The target was a HicB-like antitoxin domain-containing protein from Campylobacterota.

Target sequence: MEYIAFIHKEANSYVAVVPDLDYTSSFGNTFTEAVHNIVEACELYAEDEEILPIARSLEVLTKDEDLETNATPQLINIKIEKNVRINVMLPAGLLREVNTKAEETYHGNRSAYIQDLMQRDIAMQI

Starting minibinder: MSIEERVEDLRRRVRENGGFSDDPMVQEFYDLRDELDSDPKPYLVMLKQLEAIEDPEERLNAAVIQFISFVRYYLRPQRRQ

Every structure and outcome here was predicted by computation, and none was measured at the bench.

## Mutant 1: serine at 49

The first replacement was Q to S at position 49, in binder helix 3. The glutamine hydrogen-bonded to target S26, E40 and the N37 backbone, and touched A41. The complex was predicted to be less stable than with the parent, here the starting design. No reliable binding pose emerged; serine was probably too short to reach those partners.

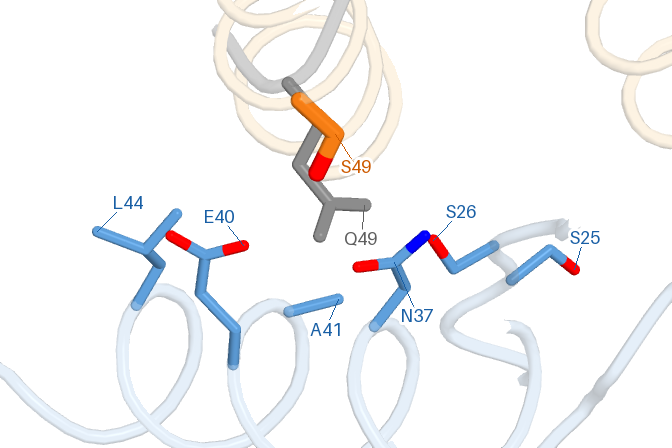
Q to S at position 49, overlaid on the parent's pose near target S26, N37 and E40, with the old side chain gray, the new one orange and target residues blue. These views use one predicted model apiece and draw its polar contacts as dashes; only those that persist from model to model count as bonds in the text.

## Mutant 2: alanine at 49

Q to A at position 49 replaced the same hydrogen-bonding glutamine. Predicted affinity sank below the parent's, and the pose was again uncertain. Both results suggested that this site needed glutamine's reach and polar tip.

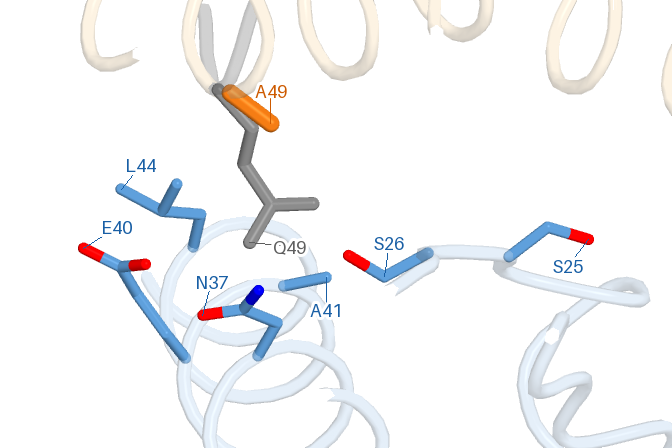
Q to A at position 49, overlaid on the parent's pose near target S26, E40 and A41.

## Mutant 3: positions 73 and 74

In helix 4, Y to W at position 73 came with Y to T at position 74. Binder Y73 lay against target V17, Y23, D66 and L67, while Y74 hydrogen-bonded to the target's D22 backbone. The pair had a roughly neutral influence on modelled binding. Tryptophan kept all those neighbours except L67, and threonine made no lasting contact. Another aromatic apparently served at 73, and the bond from 74 seemed dispensable.

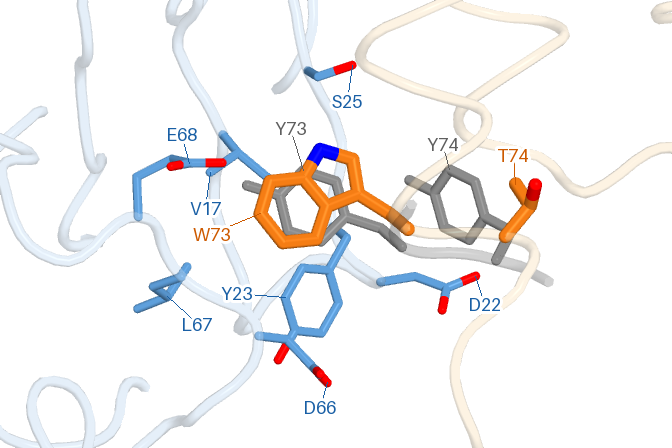
Y to W at position 73 and Y to T at position 74, with target V17, D22, Y23 and D66.

## Mutant 4: positions 15 and 69

This mutant combined R to E at position 15, in helix 1, with S to K at position 69, in helix 4. The arginine formed salt bridges with target E10 and E68; the serine only grazed target V15. Together they weakened predicted binding, and the binder could not be placed reliably. Charge repulsion at 15 was plausible, though the lysine could also have contributed.

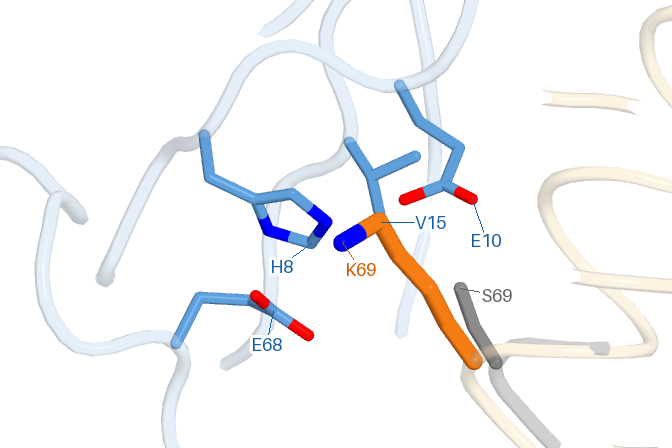
S to K at position 69, overlaid on the parent's pose near target H8, E10 and V15.

## Mutant 5: positions 66 and 76

Q to N at position 66 accompanied R to V at position 76, both in helix 4. The glutamine rested on target S26 and F27, and the arginine paired with target D66. The mutant was predicted to bind neither tighter nor looser than the parent. Asparagine reached only F27 and valine lost D66, so the missing contacts seemed to matter little here.

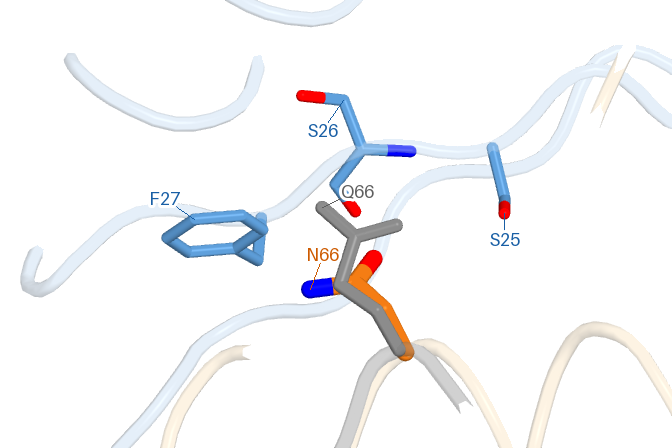
Q to N at position 66, with target S25, S26 and F27.

## Mutant 6: tyrosine at 70

F to Y at position 70 altered a helix 4 residue with no consistent target contact. Predicted binding moved in neither direction. The tyrosine did not engage the target either, presumably leaving its hydroxyl nothing to contribute.

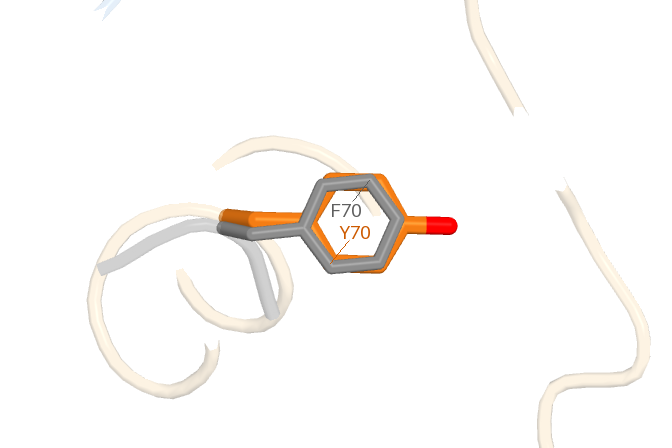
F to Y at position 70, with no target residue close enough to show.

## Mutant 7: histidine at 79

R to H at position 79 changed a residue near the end of helix 4 that had no regular target partner. The modelled complex was about equally stable. Histidine found no partner either, and a new contact between binder K48 and target L44 brought no evident benefit.

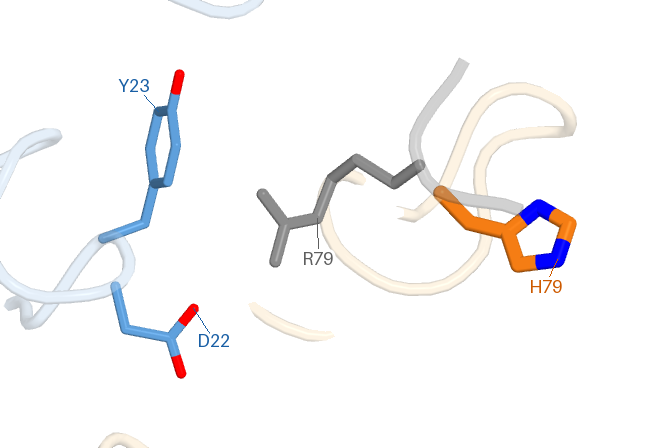
R to H at position 79, with target D22 and Y23.

## Mutant 8: glutamate at 15

R to E at position 15 now came alone, replacing the arginine that bridged to target E10 and E68. Computed affinity fell below the parent's, with no dependable pose. The charge reversal was therefore unfavorable without the lysine at 69, probably because it put an acid beside the target's acids.

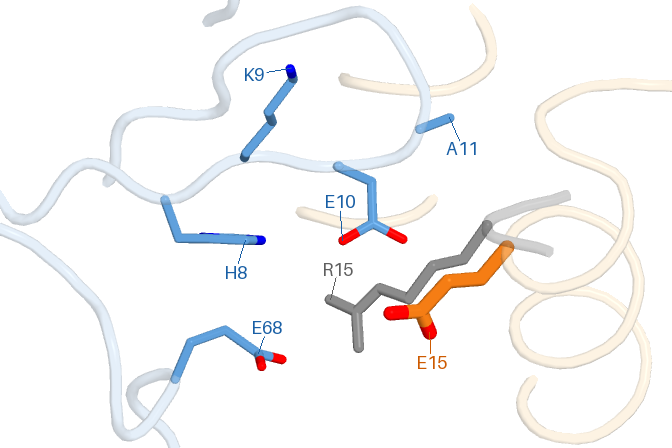
R to E at position 15, overlaid on the parent's pose near target E10 and E68.

## Mutant 9: positions 40 and 66

P to D at position 40 was paired with Q to L at position 66. The loop proline had no persistent target contact, while the glutamine lay against target S26 and F27. The combination strongly favored predicted binding and became the parent.

Leucine covered target S25, S26 and F27, while the aspartate stayed unengaged. Binder I65 reached target F27, binder K48 met target L44, and binder Q49 switched its backbone hydrogen bond from target N37 to S25. Binder P42 lost target T24 and Y45. Better hydrophobic packing around F27 was a reasonable explanation, but neither replacement was tested alone.

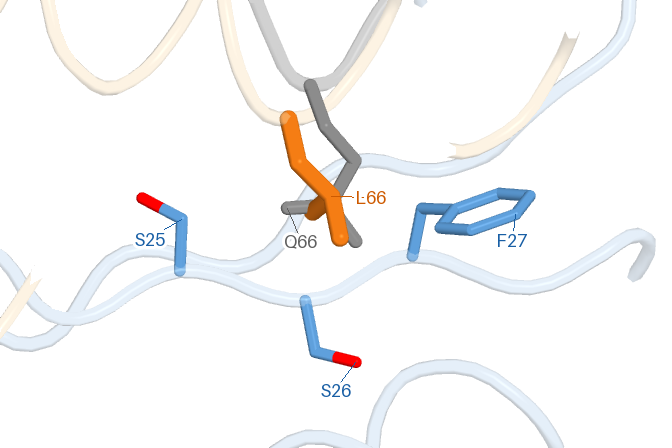
Q to L at position 66, with target S25, S26 and F27.

## Mutant 10: alanine at 77

P to A at position 77 replaced a helix 4 proline that made no sustained target contact. It improved predicted binding and was carried forward. Alanine settled against target Y23, and binder R80 gained a salt bridge to target E65. Proline lacks the backbone NH used in helical hydrogen bonds, so removing it may have steadied the helix end.

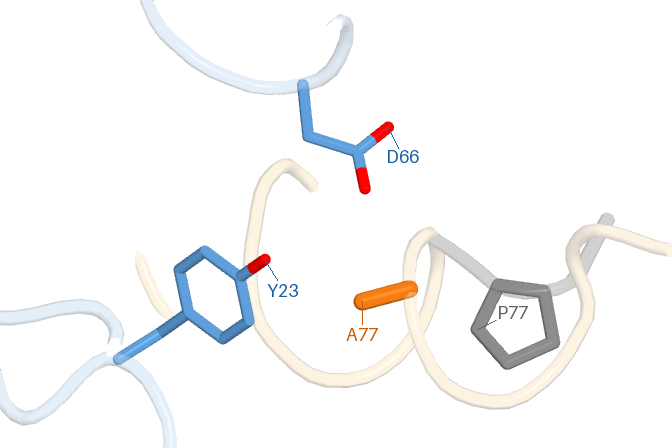
P to A at position 77 near target Y23 and D66, with the old binder overlaid on the new pose.

## Mutant 11: positions 41 and 76

K to E at position 41, in helix 3, came with R to M at position 76. The lysine hydrogen-bonded to the target's Y45 backbone and bridged to its E49; the arginine bridged to target D66. The prediction was a looser binder than the parent. Glutamate sat near target D48 and E49, and methionine made no lasting contact. Repulsion at 41 was the likelier cause, since losing R76 had been tolerated in mutant 5, although in a different background.

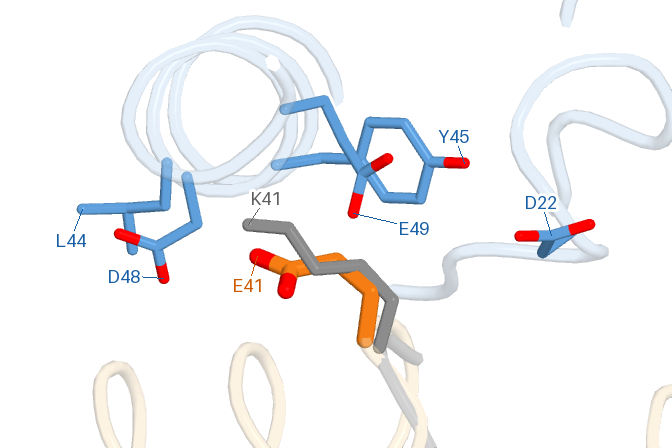
K to E at position 41, with target Y45, D48 and E49.

## Mutant 12: lysine at 73

Y to K at position 73 replaced a tyrosine that now touched target H8, V17, Y23 and D66 and hydrogen-bonded to E68. Predicted binding went sharply downward. Lysine still reached V17, Y23 and D66 but lost H8 and the hydrogen bond. Given the earlier tolerance of tryptophan, this patch probably wanted a broad ring more than a positive charge, despite the nearby acids.

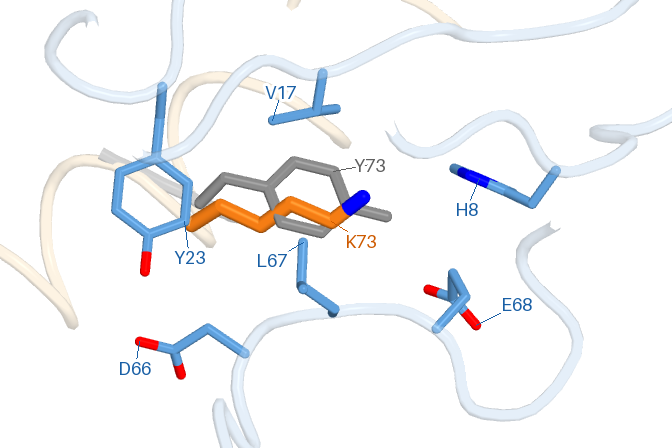
Y to K at position 73, with target H8, V17, Y23, D66 and E68.

## Mutant 13: positions 69 and 77

S to A at position 69 was combined with A to P at position 77. The serine brushed target V15 and S25, and the alanine touched target Y23. The modelled complex was less stable. Binder A69 grazed only S25, P77 lost Y23, and L66 slipped off S25. Restoring proline was the likely cause, in line with mutant 10, though a cost at 69 was not excluded.

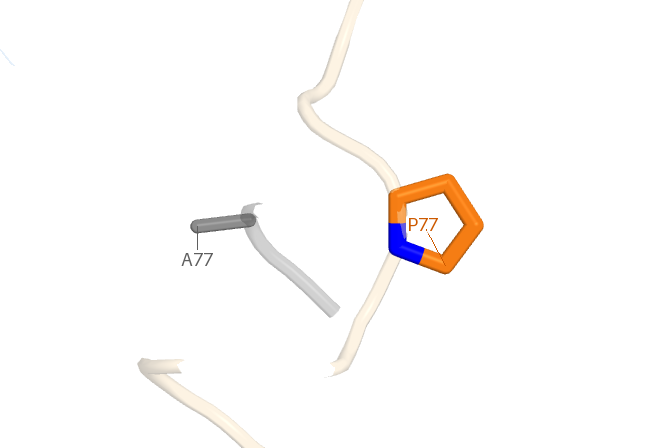
A to P at position 77, with the old binder overlaid on the new pose and no target residue close enough to show.

## Mutant 14: phenylalanine at 80

R to F at position 80 replaced an arginine at the tip of helix 4 that formed salt bridges with target E65 and D66. Expected affinity dropped below the parent's. Phenylalanine found no stable partner, probably because an uncharged ring offered little to this acidic loop.

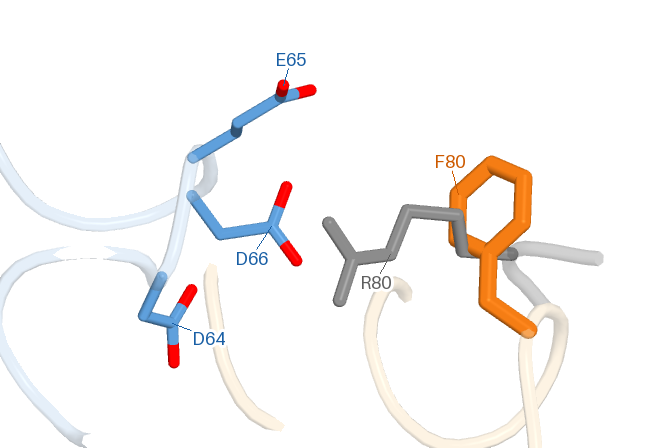
R to F at position 80, with target D64, E65 and D66.

## Mutant 15: tyrosine at 62

A to Y at position 62 enlarged a helix 4 side chain that sat against target F27. The replacement disfavored predicted binding. Tyrosine still touched F27 and binder R72 gained a salt bridge to target E10, but binder L66 lost target S25. The extra bulk may have disturbed a close fit.

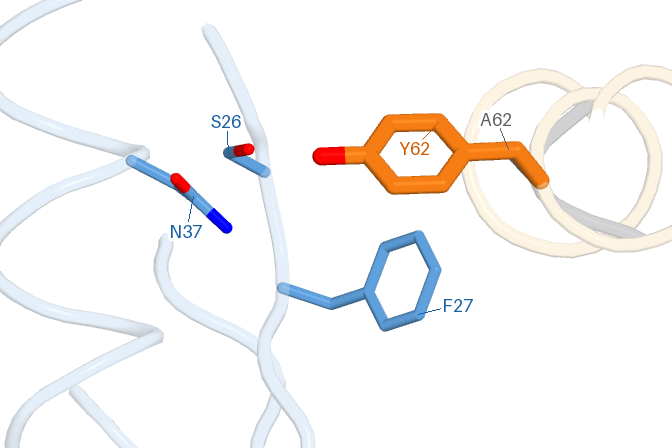
A to Y at position 62, with target S26, F27 and N37.

## Mutant 16: phenylalanine at 66

L to F at position 66 replaced the leucine covering target S25, S26 and F27. It greatly weakened computed binding. The ring touched the same residues, but binder K48, Q49 and Y73 lost polar links to target E47, S25 and E68, respectively, despite some gains elsewhere. A larger, flatter side chain probably shifted the binder, suggesting that shape mattered as well as hydrophobicity.

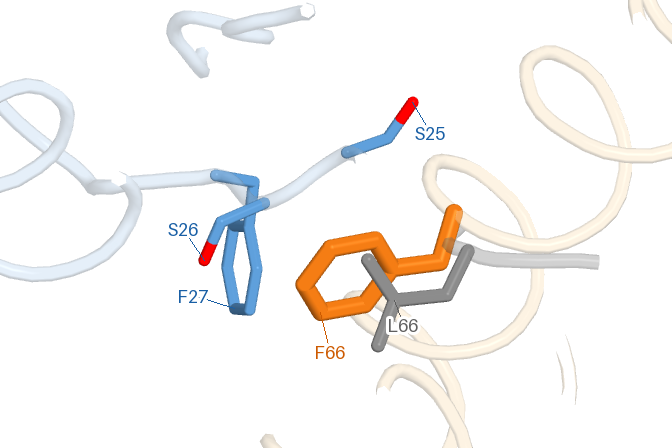
L to F at position 66, with target S25, S26 and F27.

## Mutant 17: isoleucine at 64

V to I at position 64 lengthened a helix 4 side chain with no consistent target contact. The mutant was predicted to bind more tightly than the parent and was kept. Isoleucine also stayed off the target, and binder L66 lost target S25, so the contacts did not explain the gain. Better packing within the binder was one possibility.

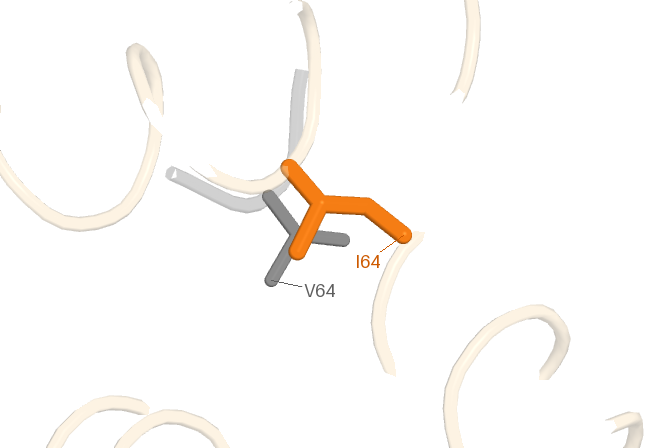
V to I at position 64, with no target residue close enough to show.

## What the predictions favored

Mutant 17 was the best design overall, with a confidently modelled interface and far better predicted binding than the start. It carried P to D at position 40, V to I at position 64, Q to L at position 66 and P to A at position 77.

Final sequence: MSIEERVEDLRRRVRENGGFSDDPMVQEFYDLRDELDSDDKPYLVMLKQLEAIEDPEERLNAAIILFISFVRYYLRAQRRQ

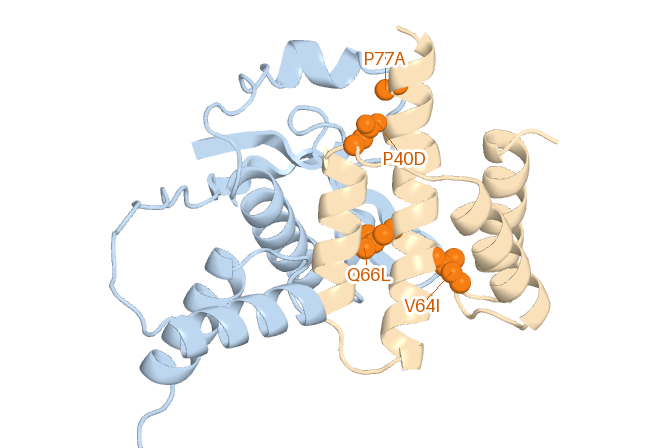
The final complex, with the target pale blue, the binder pale orange and the side chains that differ from the start as orange spheres.

The predictions favored closely fitted nonpolar side chains along binder helix 4. Against target F27, that meant alanine at 62 and leucine at 66, which arrived together with aspartate at 40. Further along, they favored an aromatic at 73 against target V17 and Y23, and alanine at 77. Isoleucine at 64 helped without directly engaging the target.

Around that core, they favored glutamine at 49, hydrogen-bonding to target S25 and S26, and positive side chains at 15, 80 and probably 41, facing the target's acids. The replacements to avoid were aromatics at 62, 66 or 80, short side chains at 49, lysine at 73, proline at 77, and acids at 15 or, probably, 41.